The starting design is an antibody Fv that sits over a loop of an acyl carrier protein from Erwiniaceae. Its heavy chain (HC) and light chain (LC) close around the loop's hydrophobic side chains, and the LC also reaches a neighbouring acidic patch.

Target: MVDDTQARVMALIEPWNGRSLLTFRKKTLTPEMSLNLDMKLDPEDAAECLQNVFDAFGMDSDEVAFSRYYPKNPGEAIPLTIGMLVESARARQWCYD

Starting Fv: VH: QVQLQESGPGLVKPSETLSLTCTVSGFSISDYSIHWVRQAPGKGLEWLGVITLDGDTYYNTPFTSRLTISVDTSKNQFSLKLSSVTAADTAVYYCARPTDEVLAHWGQGTLVTVSS VL: EIVLTQSPDFQSVTPKEKVTITCRASQSVVRNLHWYQQKPDQSPKLLIKHRSTLESGIPSRFSGSGSGTDFTLTINSLEAEDAATYYCQQTWGAPLTFGQGTKLEIK

Computed backbone of the complex, before any changes:
């Protein structure tokens, strides 16, 4: 059975994949990339992105312990990876925290 | 402190090549791109192109045949050359550096007038 | 090419009033829409980045909002020093493009 979940999740994240003004290219998204550390989304954009993905899969983004990924002390942030969203979308529930 | 300063001839004759430099300090030029933007007197802002941190160049479509952007790392200088100029190329020319994926740092600009 | 259309082109405004300037994109730029202020004989000064984030050192009377194709710059209580031309800029597409500008003057 062909599973298209990763492709669907990446398409939903793509609106937040901005053009780098340093390289003048958009990034190639991979499951290892993080929304917070690699894509460097601010908390508002990350929350909106999560909501968009979770709505598409019938999930509640309130299940995410957001402060683990956007803590008051940025050095303590845990990566919020695209792969985490893909795994959770396959399960139709947040699989982390 | 991040600084950018444009310099150039001020006056260029039609059909000649406009040549500008952007001298930078306060950051490593190997870590950043430099964008060029111009503004005709009394008009809006027009993006001309960029040289990326990897040395690749991207030019706005109207300028692809006339524009060359380059860097000399040993001099902390970026250069812009625009060939075959006309009066329509009269403008203030800016160099700008991104921070946080937005053009946050701008030079003061240098006016180039194309006149015979 | 993504065209940005600002409205109005010009506005004469009384101090302390709320000012709203709009920027409409010909296609979605998501959140990659920024606002600059330019005073005569000066280079553009970044005010708002990424739709709504206030640049460091910019007064809190400035705010940005919007989504996708429709964006707004708001000056909540205009000061005399805010007389300037305002530009939106997108960095989503190539080439980078600016709106045509909105000139604010004080009555």

All structures and binding changes here are computational predictions, not experimental observations. Numbering runs sequentially along each chain, and residues without an HC or LC tag belong to the target.

Leu21 lies between the chains, against HC His35, HC Pro98, HC Leu103, LC Thr91 and LC Leu96. Leu22 faces CDR-H1 and CDR-H2, while Phe24 rests among HC Trp47, HC Val50, LC Ala94 and their neighbours. Off to the side, LC Arg31 and LC Arg51 pair with Asp45.

Step 1 is HC V50P+E101D. The valine touches Phe24, while the glutamate lies against Ser20 and hydrogen-bonds to the Leu21 backbone. The pair is predicted to be neutral, so the parent sequence, meaning the best design so far, stays. Both replacements reproduce the old contacts, which probably explains the tie.

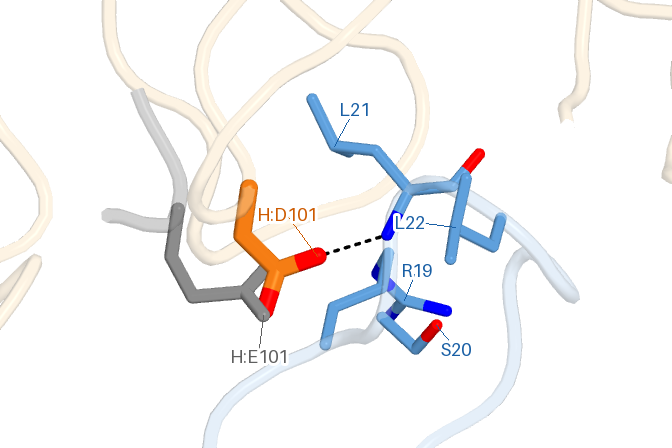
HC E101D beside target Arg19 to Leu22, with the old side chain gray, the new one orange and the target's residues blue. Dashes in these pictures mark polar contacts in a single prediction; the text follows the consensus of the predictions, so the two can differ.

Step 2 tries HC Y58P+L103Y. HC Tyr58 contacts Phe24 and hydrogen-bonds to Arg25, and HC Leu103 touches Leu21. The variant ranks higher and becomes the parent sequence. Proline keeps the Phe24 contact without the hydrogen bond, the new tyrosine stays on Leu21, and HC Glu101 shifts from Ser20 and Leu21 to Gly18 and Arg19. An aromatic ring may cover Leu21 better, but either edit could be responsible.

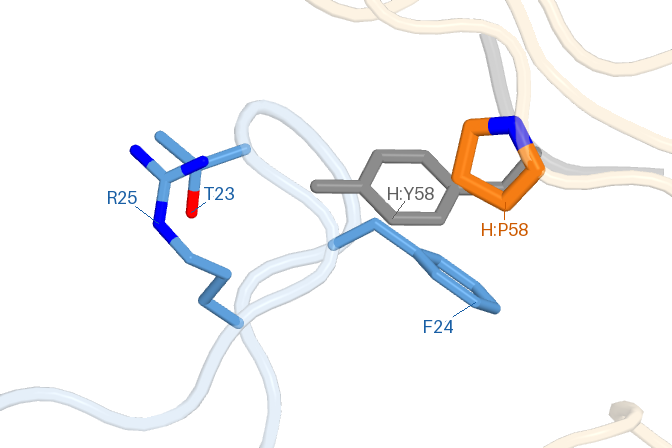
HC Y58P with target Thr23, Phe24 and Arg25.

Step 3 combines HC Y32F + LC R51K, changing a tyrosine that rests on Leu22 and an arginine paired with Asp45. This design is predicted to bind more tightly, and both edits carry forward. Phenylalanine still meets Leu22, and the lysine bridges Asp42 as well as Asp45, although LC Arg31 loses its own salt bridge. HC Asp100 and HC Glu101 now reach Lys27. Better charge pairing is a plausible cause, though the edits are not tested separately.

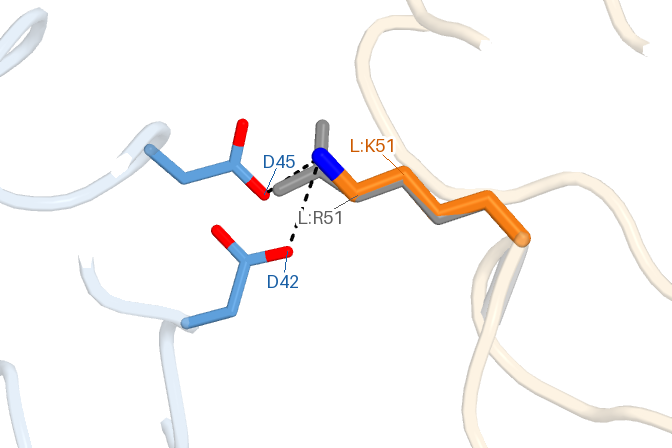
LC R51K near target Asp42 and Asp45, with the old binder overlaid on the new pose.

In step 4, the edits are HC Y103E + LC R31D. The tyrosine covers Leu21, and the arginine lies along Leu41 and Asp45 while hydrogen-bonding to the Met39 backbone. The result ranks far lower and is dropped. HC Glu103 hardly reaches Leu21, LC Asp31 sits close to Asp45, and the HC Asp100 bridge to Lys27 disappears. Lost hydrophobic cover and repulsion between carboxylates could both contribute.

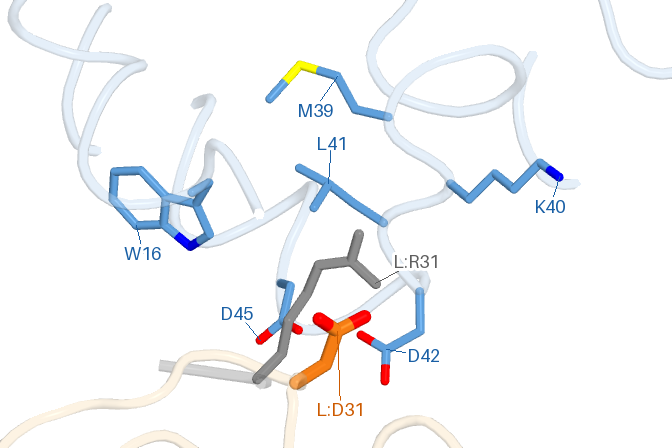
LC R31D among target Trp16, Met39, Leu41, Asp42 and Asp45.

Step 5, HC F32M+P98L, replaces side chains that touch Leu22 and Leu21, respectively. It is predicted to be strongly deleterious, and the parent sequence stands. Leucine still meets Leu21, but methionine finds no lasting contact, and HC Ser33 and HC His35 lose their hydrogen bonds to the Leu21 backbone. Proline restricts backbone shape, so removing it may distort the site, although the edits cannot be separated here.

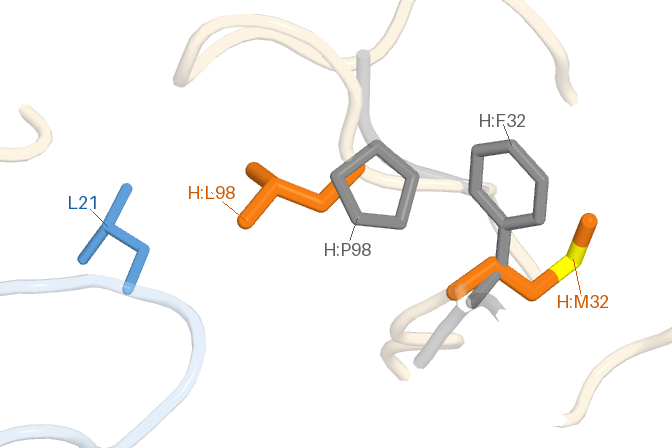
HC F32M+P98L around target Leu21, with the old binder overlaid on the new pose.

Step 6 is LC W92G alone. This CDR-L3 tryptophan leans on Lys26, and its backbone hydrogen-bonds to Arg19. The edit is predicted to be beneficial and joins the parent sequence. Glycine keeps the Arg19 bond, which needs no side chain. LC Arg31 and LC Asn32 gain hydrogen bonds to the backbones of Trp16 and Asn17, respectively, and HC Pro98 picks up Leu22. Removing the bulky ring apparently lets CDR-L1 settle closer to the target.

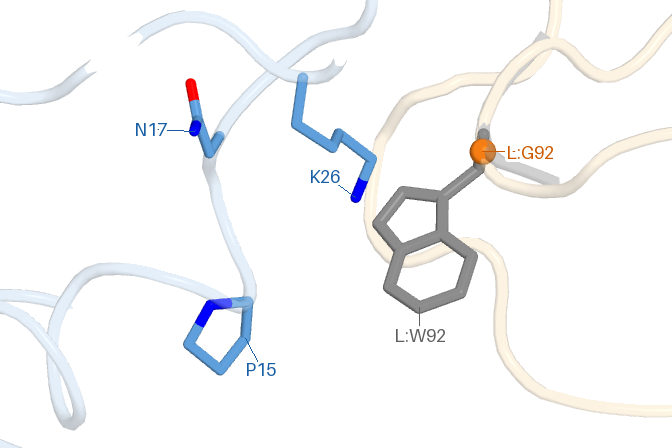
LC W92G with target Pro15, Asn17 and Lys26.

Step 7 makes HC F32V+E101Q. The phenylalanine sits on Leu22, while the glutamate touches Gly18 and Arg19 and forms a salt bridge with Lys27. Predicted binding is weaker, so neither edit is kept. Valine has no stable contact, glutamine holds Gly18 and Arg19 but loses Lys27, and the LC Asn32 hydrogen bond goes too. The missing negative charge is a reasonable suspect.

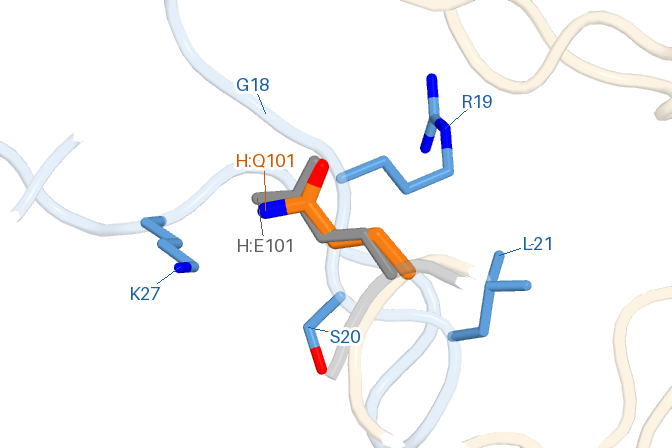
HC E101Q with target Gly18 to Leu21 and Lys27.

For step 8, the pair is HC D100Y + LC A94F. The aspartate pairs with Lys27 and makes a backbone-to-backbone hydrogen bond with Leu21, and the alanine touches Phe24. This variant ranks much lower and is set aside. Tyrosine keeps the backbone bond and contacts Ser20 and Lys27, but cannot form the salt bridge. LC Phe94 still meets Phe24, while CDR-L1 loses hydrogen bonds to Met39 and Asn17. Lost charge, crowding beside Phe24, or both may be to blame.

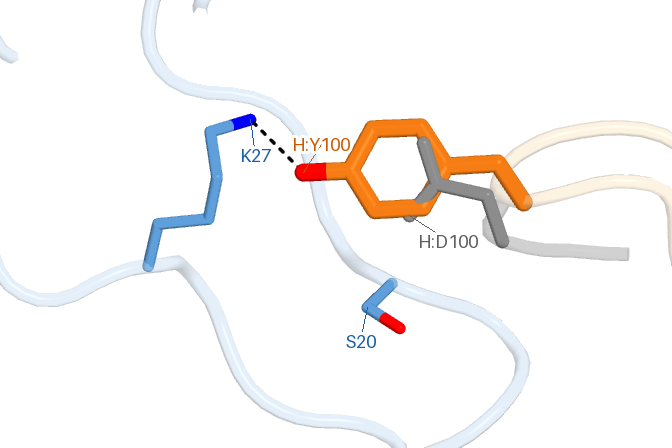
HC D100Y beside target Ser20 and Lys27.

Step 9 tests HC V102F, where the valine only grazes Leu21. The ranking is essentially unchanged, and valine stays. The larger ring makes no more of Leu21 than valine does, suggesting that this position is poorly placed to add packing.

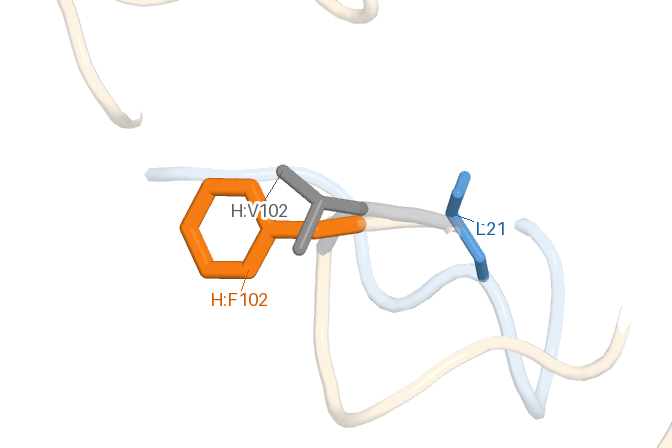
HC V102F near target Leu21.

Step 10 returns to HC E101D, now alone, with the glutamate contacting Gly18, Arg19 and Lys27. The design is predicted to bind more weakly, so glutamate is retained. Aspartate still pairs with Lys27 but moves to Ser20 and the Leu21 backbone, and HC Asp100 loses its bonds to Leu21 and Lys27. The shorter side chain seems to disturb its neighbour. HC Asp100 has no such bonds to lose in step 1, which may explain the neutral result there.

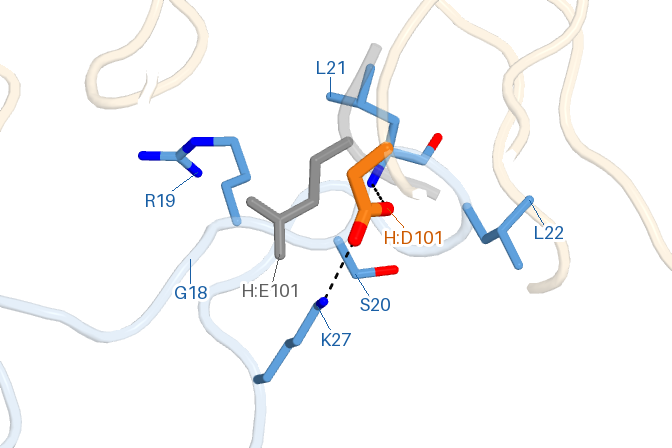
HC E101D with target Gly18 to Leu22 and Lys27.

Step 11 joins HC V102I + LC S52D. The valine is at the fringe of Leu21, and the serine hydrogen-bonds to Asp42. Together they are predicted to be neutral and are not adopted. Isoleucine remains marginal, the new aspartate puts a like charge near Asp42, and HC Phe32 slips off Leu22. These contacts look unfavourable and do not explain the tie.

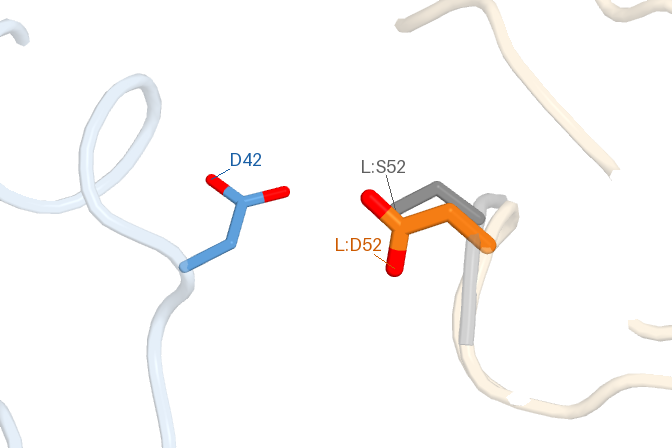
LC S52D beside target Asp42.

Step 12 changes two threonines, HC T52S + LC T91F. The first touches Thr23, and the second contacts Leu21 while its backbone hydrogen-bonds to Arg19. The variant ranks far below the parent sequence. Serine preserves the Thr23 contact, but phenylalanine scarcely engages Arg19 or Leu21, and HC Glu101 leaves Gly18 and Arg19. A ring too large for the space beside Leu21 seems the likelier cause, though neither edit is isolated.

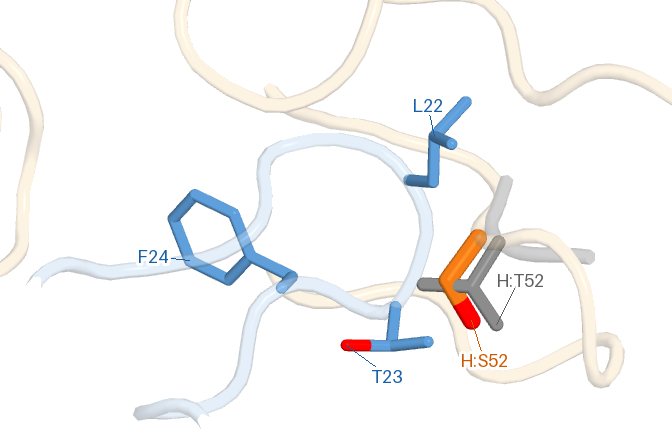
HC T52S with target Leu22, Thr23 and Phe24.

Step 13 puts HC T52N+L53W into CDR-H2. The threonine lies against Thr23, and the leucine holds Leu22 through both packing and a main-chain hydrogen bond. Binding is predicted to be much weaker, and the pair is discarded. Asparagine adds a hydrogen bond to the Thr23 backbone, but tryptophan also turns to Thr23, giving up Leu22, as does HC Phe32. The new bond probably cannot make up for the looser hold on Leu22.

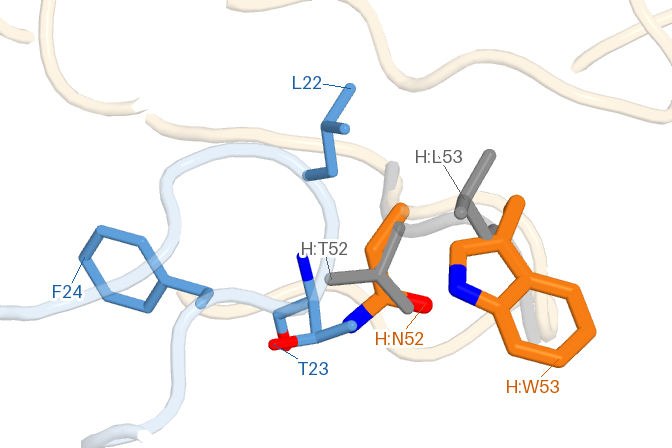
HC T52N+L53W alongside target Leu22, Thr23 and Phe24.

Step 14 is LC N32D, at the asparagine that hydrogen-bonds to the Asn17 backbone. It ranks about level with the parent sequence, which is kept. Aspartate only brushes Asn17, Gly18 and Lys26, so that hydrogen bond appears to be worth little by itself.

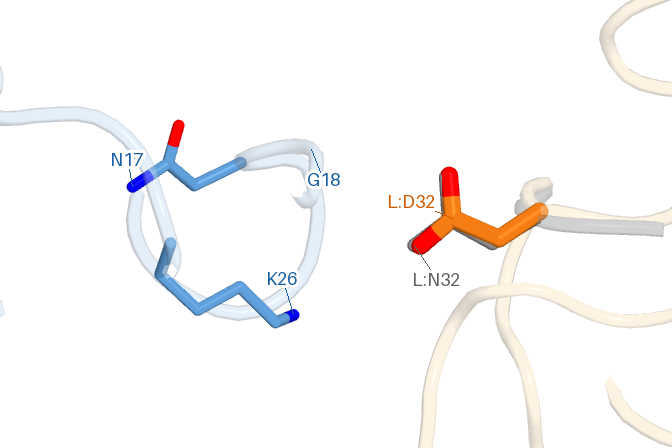
LC N32D with target Asn17, Gly18 and Lys26.

Step 15, HC F32E, replaces the ring resting on Leu22. The edit is predicted to be neutral and is not carried forward. Glutamate makes no persistent contact, and HC Ser33 loses its bond to Leu21. Since the ring seems dispensable, the losses in steps 5 and 7 more likely come from HC P98L and HC E101Q.

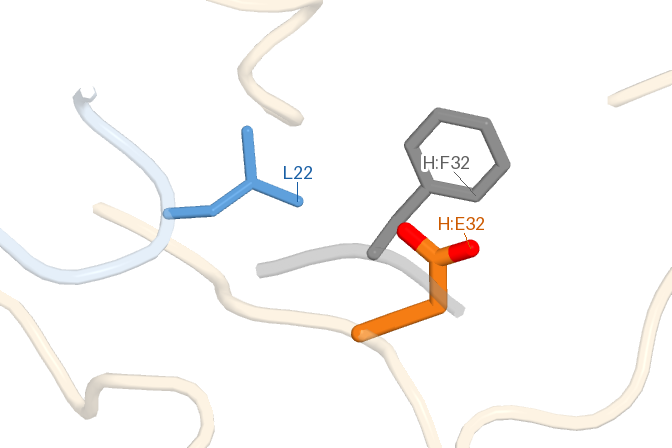
HC F32E near target Leu22.

The best design overall is the one from step 6, carrying HC Y32F+Y58P+L103Y and LC R51K+W92G. It ranks far higher than the start, and its interface is modelled with confidence.

Final Fv: VH: QVQLQESGPGLVKPSETLSLTCTVSGFSISDFSIHWVRQAPGKGLEWLGVITLDGDTPYNTPFTSRLTISVDTSKNQFSLKLSSVTAADTAVYYCARPTDEVYAHWGQGTLVTVSS VL: EIVLTQSPDFQSVTPKEKVTITCRASQSVVRNLHWYQQKPDQSPKLLIKHKSTLESGIPSRFSGSGSGTDFTLTINSLEAEDAATYYCQQTGGAPLTFGQGTKLEIK

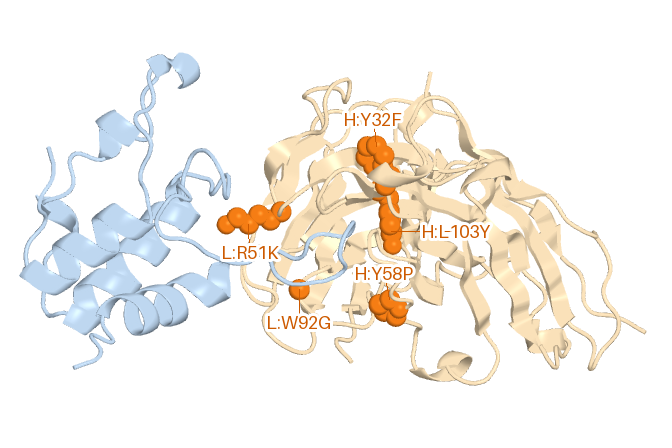
The whole final complex, with the target pale blue, the binder pale orange and side chains that differ from the start as orange spheres.

For this target, the predictions favor a close hydrophobic fit around Leu21, Leu22 and Phe24. HC Pro98, HC Tyr103, LC Thr91 and LC Leu96 surround Leu21, HC Leu53 holds Leu22, and compact residues such as HC Pro58 and LC Ala94 border Phe24. HC His35, HC Leu53 and HC Asp100 hydrogen-bond to the loop's backbone, and glycine is preferred to tryptophan at LC 92.

Around that core, they favor complementary charges: HC Asp100 and the longer HC Glu101 toward Lys27, and LC Arg31 and LC Lys51 toward the acidic patch at Asp42 and Asp45. HC 32, HC 102, LC 32 and LC 52 look more tolerant. The changes to avoid, mostly inferred from paired edits, are acids at HC 103 or LC 31, large rings at HC 53, LC 91 or LC 94, replacing HC Pro98, shortening HC Glu101, and removing the negative charges that face Lys27.